Designing a nanobody against a Rheinheimera DUF4440 protein

The target is a DUF4440 domain-containing protein from Rheinheimera.

Target sequence: MHTDIIKQQLIALEQLLVQPATRLSVELLNRHLADDFYEIAATGRCFGKADVLERLPTETPPVITQQDFNCNFLADGLAQLTYRATIQRAENESSSYSVRSSLYRYDGEKWQMVFHQGTACEPFDVAEYEAMQEKIELLEELRMAEEQLNAGAGVSNNDARAQVLARINALK

Starting nanobody, numbered sequentially rather than by an antibody scheme: QVQLQESGGGLVQAGGSLRLSCAASGSISSNSFVTWYRQAPGKQREWVATMWPLGQKDYASSVEGRFTLSRDNAKNTVYLQMNSLKPEDTAVYYCNLFRGQRSYWGQGTQVTVSS

In silico complex, binder last:
């Protein structure tokens, strides 16, 4: 079943598009937005791909968090991705909270975002996504060290295991 | 707290090849993007190539067909093989790791292509 792989790809694409470095790159934006891309901002302004390509590279990128992704496959080659986001445009300003919806279309070669809309919503608790990923990676390193120790790899793997456990405890 | 180290830059004649390495202090797992950017003197930084979490590869039009991404998960390293180099490829090349909504950057490696 390919739907789980496609879901992961679309979540990754959504995450890529909010990176500061991506938002400053016209060619990267152009690759991942459909030519008929359309957006309805939370303010009600509507704009297309040309406006995004002109505007985003000249703006200071905001700090954006994304969580609670859900992916619905509406038709062959058409998917809807929804999630909750926060946007902080300046360090001394509070974050805004929104629910986001994106439509992605497959053109036979790649997926591109064809539609995006944000809707303001009530505040919610922001997930610590990076800390969770660091824990997953440390637990993977611990499992690998235990496999090597069980195979008789010796004292150096015990030192590596102790270092991984110390790092895990530091994340608590 | 991922640290990145680029290497493999240098001076090469036009038409030559170099392989850049981006080595990470932590796992480059299937949940990370690794992106190469470059910046020539007096110019804006430009996107070169991206390795997606599941191994998909995208290239800027200026380098497609000449540059190839690859990954060695055992070494936590992404490579950029650069073939048929042109003087226009002269720049500092930067590696970016994006994971968990955080970016990590290396310090860059100089590539100089002489005519």
């Amino acid at each position: 079943m390919h739907t789980d792989i496609i879901k992961q790809q679309l979540i990754a694409l959504e995450q890529l598009l909010v990176q500061p470095a991506t938002r400053l790159s016209v060619e990267l934006l152009n690759r991942h937005l459909a030519d008929d891309f359309y957006e309805i901002a939370a303010t009600g302004r509507c704009f297309g791909k040309a406006d995004v390509l002109e505007r985003l590279p000249t703006e200071t990128p905001p700090v954006i968090t994304q969580q609670d992704f859900n992916c619905n496959f509406l038709a062959d080659g058409l998917a809807q991705l929804t999630y909750r986001a926060t946007i902080q445009r300046a360090e001394n300003e509070s974050s805004s909270y929104s629910v986001r919806s994106s439509l992605y279309r497959y053109d036979g070669e790649k997926w591109q975002m064809v539609f995006h809309q944000g809707t303001a919503c009530e505040p919610f608790d922001v997930a610590e996504y990076e800390a969770m990923q660091e824990k997953i990676e440390l637990l993977e390193e611990l499992r690998m060290a235990e496999e090597q120790l069980n195979a008789g790899a010796g004292v150096s793997n015990n030192d590596a295991r102790a270092q991984v456990l110390a790092r895990i405890n530091a994340l608590k | 707290q991922v640290q990145l180290q680029e290497s493999g830059g240098g001076l090469v004649q036009a038409g030559g090849s170099l392989r850049l390495s981006c080595a990470a202090s932590g796992s480059i797992s299937s949940n990370s993007f690794v992106t190469w950017y470059r910046q020539a003197p007096g110019k804006q930084r430009e996107w070169v190539a991206t390795m997606w979490p599941l191994g998909q590869k995208d290239y800027a039009s200026s380098v497609e067909g000449r540059f190839t991404l690859s990954r060695d998960n055992a070494k936590n390293t992404v490579y950029l093989q650069m073939n048929s180099l042109k003087p226009e490829d002269t720049a500092v090349y930067y590696c970016n790791l994006f994971r968990g909504q955080r970016s990590y950057w290396g310090q860059g490696t100089q590539v100089t292509v002489s005519s």

All structures and binding effects here are computed predictions, and only experiments could confirm them.

The first mutation is F33Y, in the nanobody's CDR1, where the phenylalanine rests against target residues A12 and L16. It is predicted to weaken binding, so the starting sequence remains the working design. The tyrosine keeps both contacts and adds hydrogen bonds to the target's Q15 and A12 backbone, while binder R99 loses a salt bridge to target E130. The new bonds may not repay the cost of fitting a hydroxyl into this nonpolar patch.

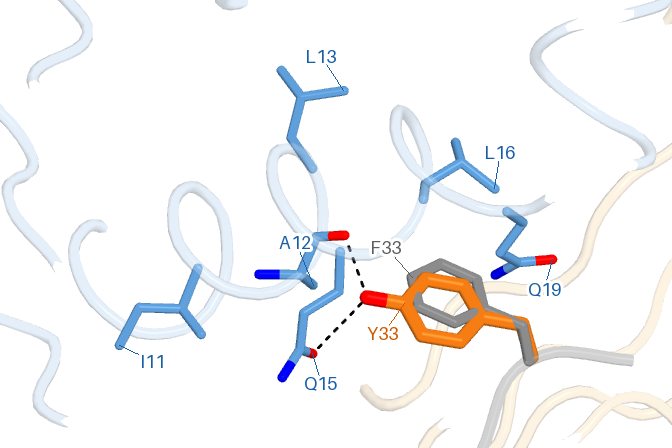
F33Y beside target A12, Q15 and L16, with the old side chain in gray, the new one in orange and target residues in blue. Dashes in these pictures mark polar contacts in a single prediction; the description keeps to bonds found in a majority of the models.

In CDR3, Y104F removes the hydroxyl from a tyrosine that lies against target E130 and hydrogen bonds to it. Predicted binding is about the same, and the mutation is not kept. The phenylalanine has no consistent target contact, and binder R99 again loses its bridge to E130, which suggests that these interactions contribute little.

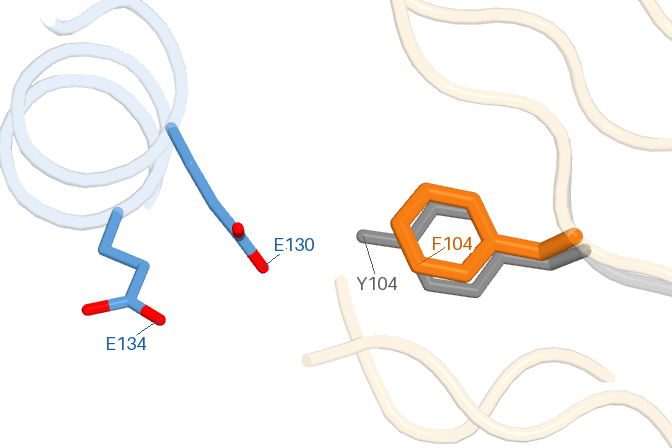
Y104F with target E130 and E134.

F33N replaces the ring over target A12 and L16 with a small polar amide. The calculation strongly disfavors it and cannot place the nanobody reliably, so there are no new contacts to interpret. Taken with F33Y, this suggests that position 33 needs a large side chain without polar groups.

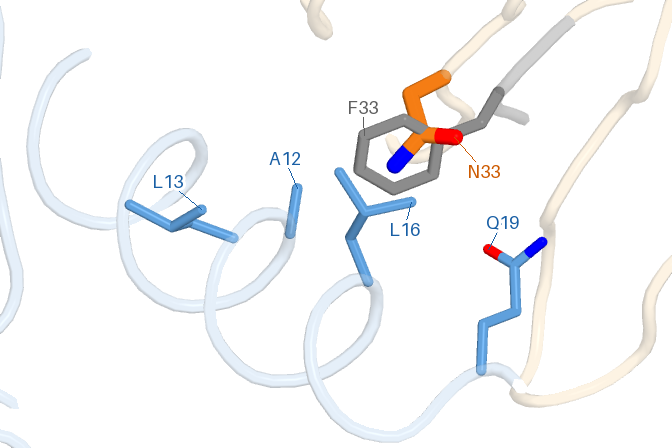
F33N with target A12, L13, L16 and Q19.

Q101S shortens a CDR3 glutamine that touches target T65 and hydrogen bonds to the backbone of target Q66. The calculation sees little difference, and glutamine stays. The nanobody shifts, leaving the serine just brushing target Q15, Q19 and E134. Binder D58 gains a salt bridge to target R31 as binder R99 loses its bridge to target E130, so gains and losses may cancel.

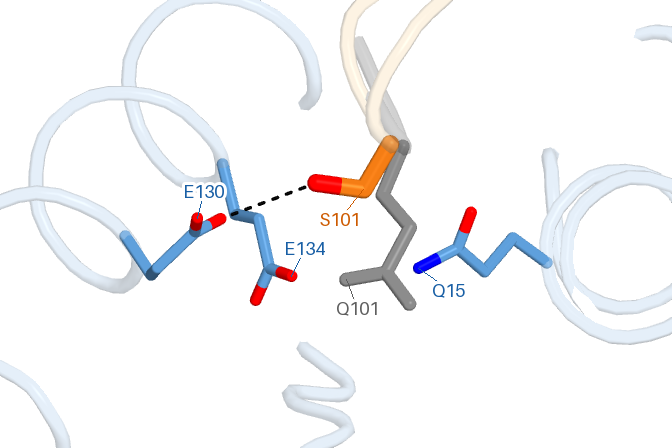
Q101S with target Q15, E130 and E134, the old binder laid onto the new pose.

In CDR2, D58V puts a branched hydrophobic residue where aspartate sits against target R31. This is predicted to weaken binding greatly, and no dependable pose emerges. A likely reason is that valine removes a negative charge beside the arginine and offers it no polar partner in return.

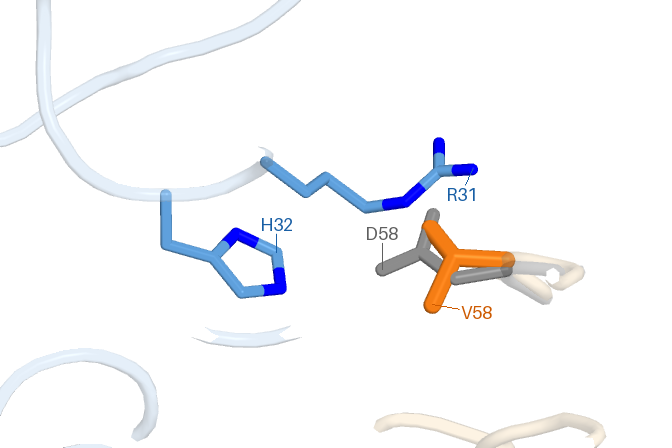
D58V with target R31 and H32, the variant laid onto the earlier design's pose.

The next variant combines L54F in CDR2 with G100V in CDR3. The leucine only grazes target I5, Q8 and Q9, and the glycine makes equally faint contact with target Y129 and E130. The modelled interface improves, and both mutations enter the working design.

F54 now leans on target I5 and Q8, and V100 on target Q133. Binder W52 and P53 trade their contacts with target A12 for Q9, and target L16 meets binder F98 instead of W52. The larger side chains probably fill loosely occupied space, though neither mutation can be credited alone.

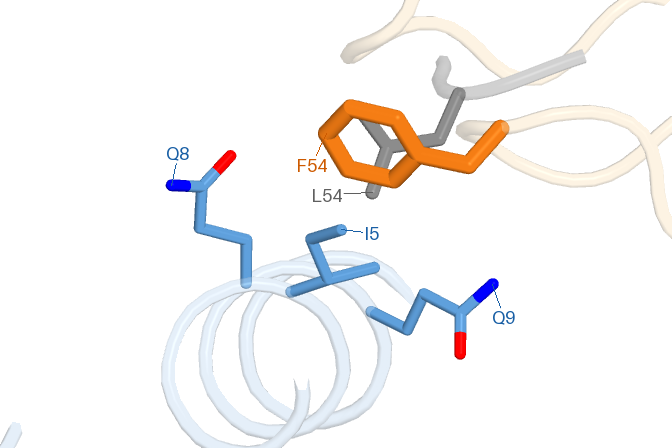
L54F with target I5, Q8 and Q9.

R102W and S103A change neighboring CDR3 residues. In the working design, the arginine forms a salt bridge with target E130 and the serine just reaches target Q19. The pair is strongly disfavored by the calculation, which finds no convincing arrangement for the complex. Replacing a charge partner with a bulky ring could be responsible, but so could losing the serine hydroxyl.

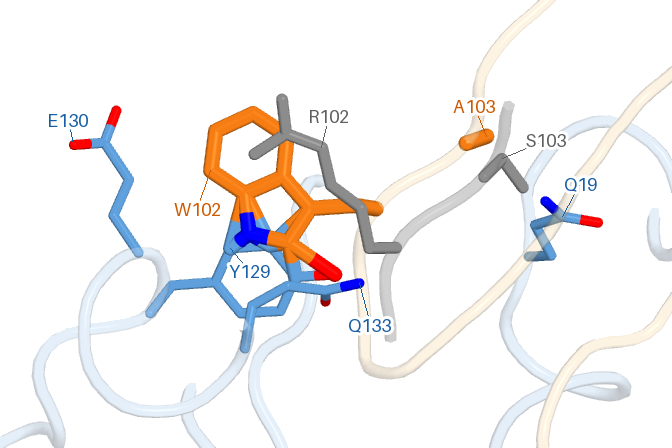
R102W and S103A with target Q19, Y129, E130 and Q133.

R99K and R102K exchange two CDR3 arginines for lysines. At this stage the arginines form salt bridges with target E140 and E130, respectively. The modelled interface deteriorates, and both bridges disappear: K99 skims target Q133 and E137, while K102 settles against Q133. Positive charge alone seems insufficient at one or both sites, perhaps because arginine reaches farther and can donate paired hydrogen bonds to a carboxylate.

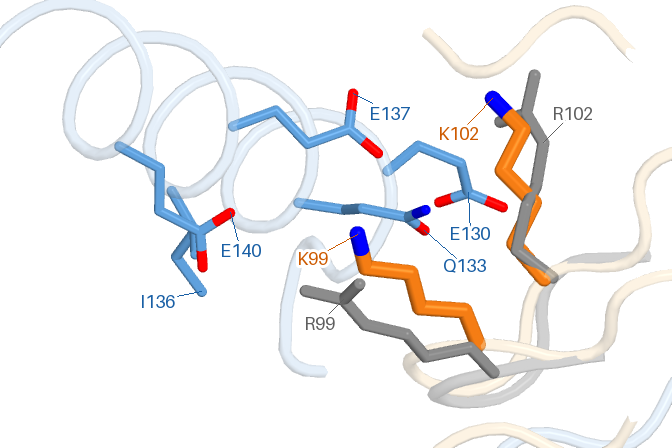
R99K and R102K with target E130, Q133, E137 and E140.

S27M lengthens a CDR1 residue that makes only glancing contact with target E140 and M144. Predicted binding hardly moves, so serine is retained. The methionine does lie against E140, but a charged glutamate probably offers little reward to a hydrophobic side chain.

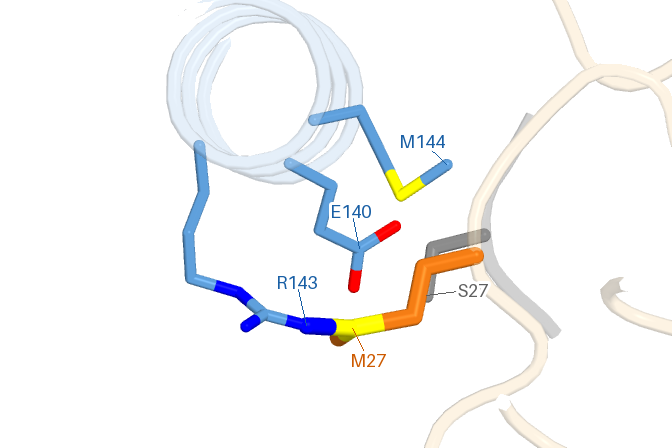
S27M with target E140, R143 and M144.

S103I changes the serine near target Q19 while leaving binder R102 in place. It is predicted to weaken binding sharply, and the nanobody's placement becomes uncertain. The serine's faint contact does not explain so large an effect. Since both variants that replace it fare poorly, it may help hold CDR3 in shape.

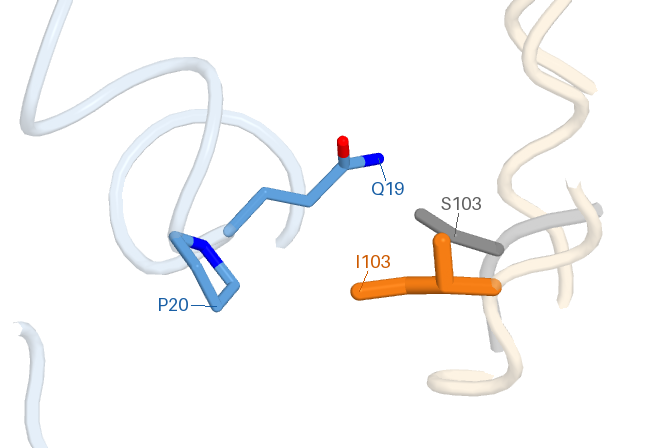
S103I with target Q19 and P20.

D58E keeps the negative charge next to target R31 and extends the side chain by one carbon. The calculation favors it, and it joins the working design. The glutamate forms a salt bridge with R31 and a hydrogen bond with target H32. Nearby, binder W52 regains target L16, while CDR2 gives up contacts with target I5 and Q9. Set beside D58V, this suggests that the site wants an acid, and that extra reach lets it engage both partners.

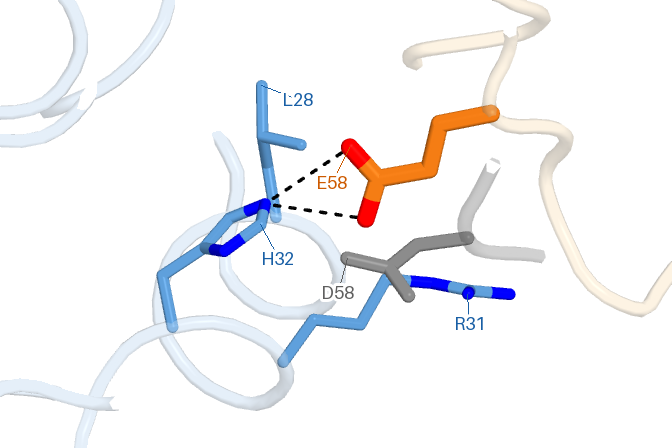
D58E with target L28, R31 and H32.

S29G and N31G strip two side chains from CDR1. The serine lightly touches target E137, and the asparagine has no persistent partner in the working design. The predicted effect is neutral, and the pair is left behind. Neither glycine holds a target contact, so there was apparently little to lose at this stage.

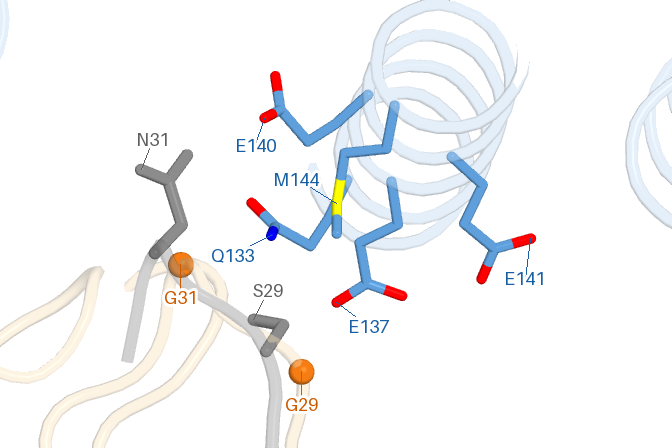
S29G and N31G with target Q133, E137, E140 and E141.

N31R gives that same unengaged asparagine position a long, positively charged side chain. Computed binding is essentially unchanged, and asparagine stays. The arginine hydrogen bonds to target Q8 and rests on target E137, while binder F98 picks up target L16. The cost of ordering a flexible side chain and displacing its water may offset these gains.

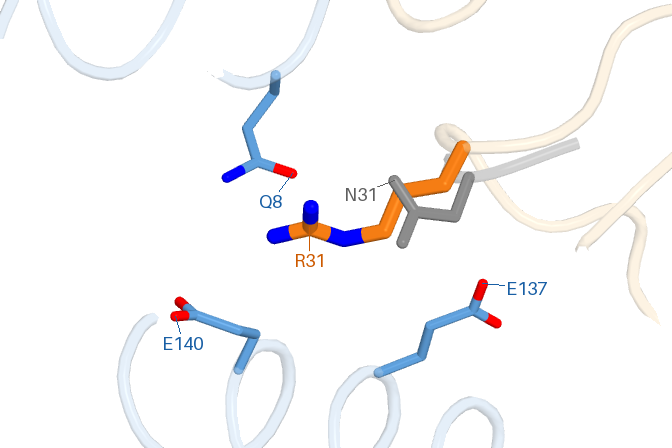
N31R with target Q8, E137 and E140.

In CDR3, F98Q replaces an aromatic ring lying against target Q19 with a flexible amide. The modelled interface deteriorates markedly. The glutamine still touches Q19, but the nanobody shifts on the target, hinting that the flat ring helps set its position.

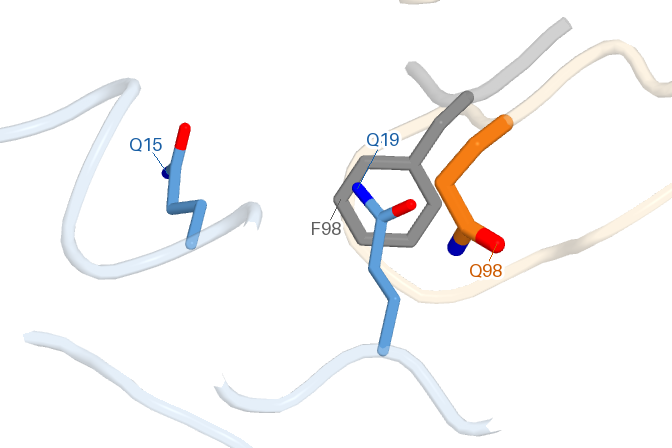
F98Q with target Q15 and Q19.

F98S swaps the same ring on target Q19 for a much smaller polar side chain. This variant is disfavored by the calculation. Serine keeps the Q19 contact, but the pose moves and binder V100 comes away from target Q133. Simply reaching Q19 seems to be no substitute for the ring's broad surface.

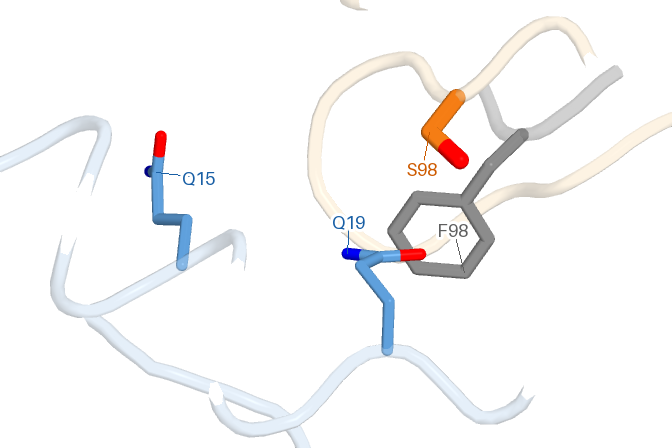
F98S with target Q15 and Q19.

F98D places a short acid where the phenylalanine meets target Q19. It is predicted to weaken binding substantially. Again the Q19 contact survives, the nanobody moves, and its V100 loses target Q133. Besides lacking the ring, aspartate may pay a penalty for partly burying an unpaired charge.

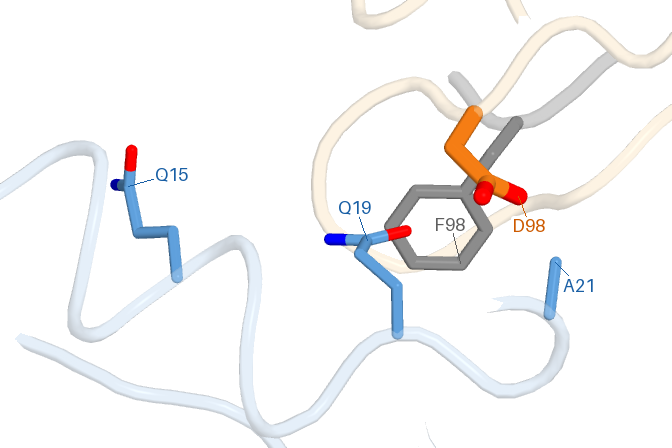
F98D with target Q15, Q19 and A21.

F98Y adds a hydroxyl to the ring against target Q19. It is predicted to strengthen binding greatly and becomes part of the working design. The tyrosine still lies on Q19, and binder F33 gains a contact with target Q15. The series points to a need for an aromatic ring here, and the hydroxyl may suit the polar surroundings, but the contacts do not explain the size of the gain.

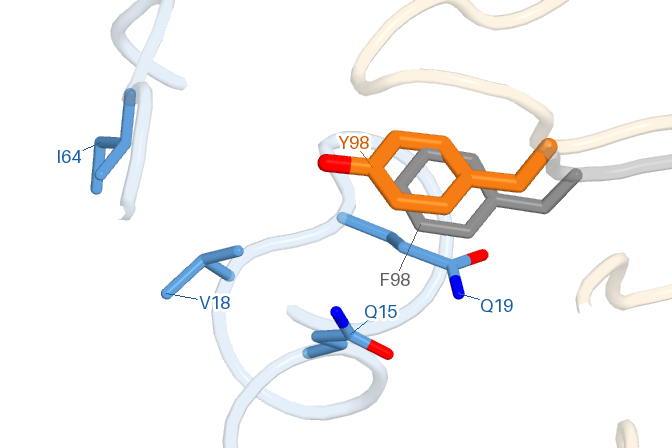
F98Y with target Q15, V18, Q19 and I64.

V100K puts a positive charge in place of the CDR3 valine, which now rests against target E130. The calculation rates the two about equally, so valine remains. The lysine lies alongside target E134 and forms a salt bridge with it. Competition from water and the loss of the valine's contact may leave little net benefit.

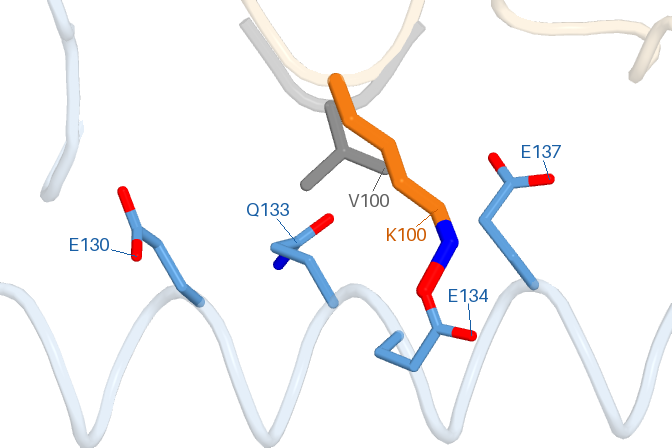
V100K with target E130, Q133, E134 and E137.

The best design overall carries L54F, D58E, F98Y and G100V. It is predicted to bind much more strongly than the starting nanobody, and its interface is modelled with confidence.

Final sequence: QVQLQESGGGLVQAGGSLRLSCAASGSISSNSFVTWYRQAPGKQREWVATMWPFGQKEYASSVEGRFTLSRDNAKNTVYLQMNSLKPEDTAVYYCNLYRVQRSYWGQGTQVTVSS

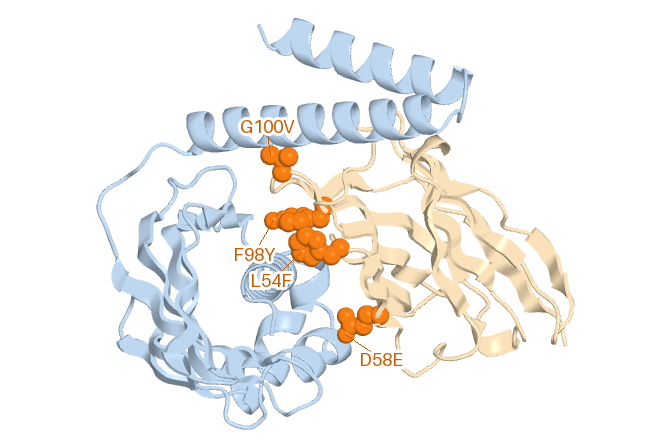
The final complex, with the target in pale blue, the binder in pale orange and the side chains that differ from the start as orange spheres.

Against this target, the predictions favor an aromatic center with charged partners around it. Binder F33 and W52 cover the helix around target A12 and L16, and Y98 lies on target Q19. Of the residues tried, phenylalanine is preferred at 33 and tyrosine at 98, so the value of a hydroxyl depends on its location. The unmutated framework extends this surface, with Y37 and W105 on target A21 and W47 on target E27, L28 and R31.

Around that center, the predictions favor glutamate at binder position 58, facing target R31 and H32, and arginines over a pair of lysines at 99 and 102, which end up bridging to target E134 and E130. Binder F54 and V100 are favored as a pair, although only V100 keeps a clear contact in the final model.

The changes to avoid, by these calculations, are a polar group at binder position 33, loss of the ring at 98, a hydrophobic replacement for the acid at 58, and a bulky nonpolar residue in place of S103. Longer side chains at 27 and 31, or lysine at 100, make new contacts without improving predicted binding.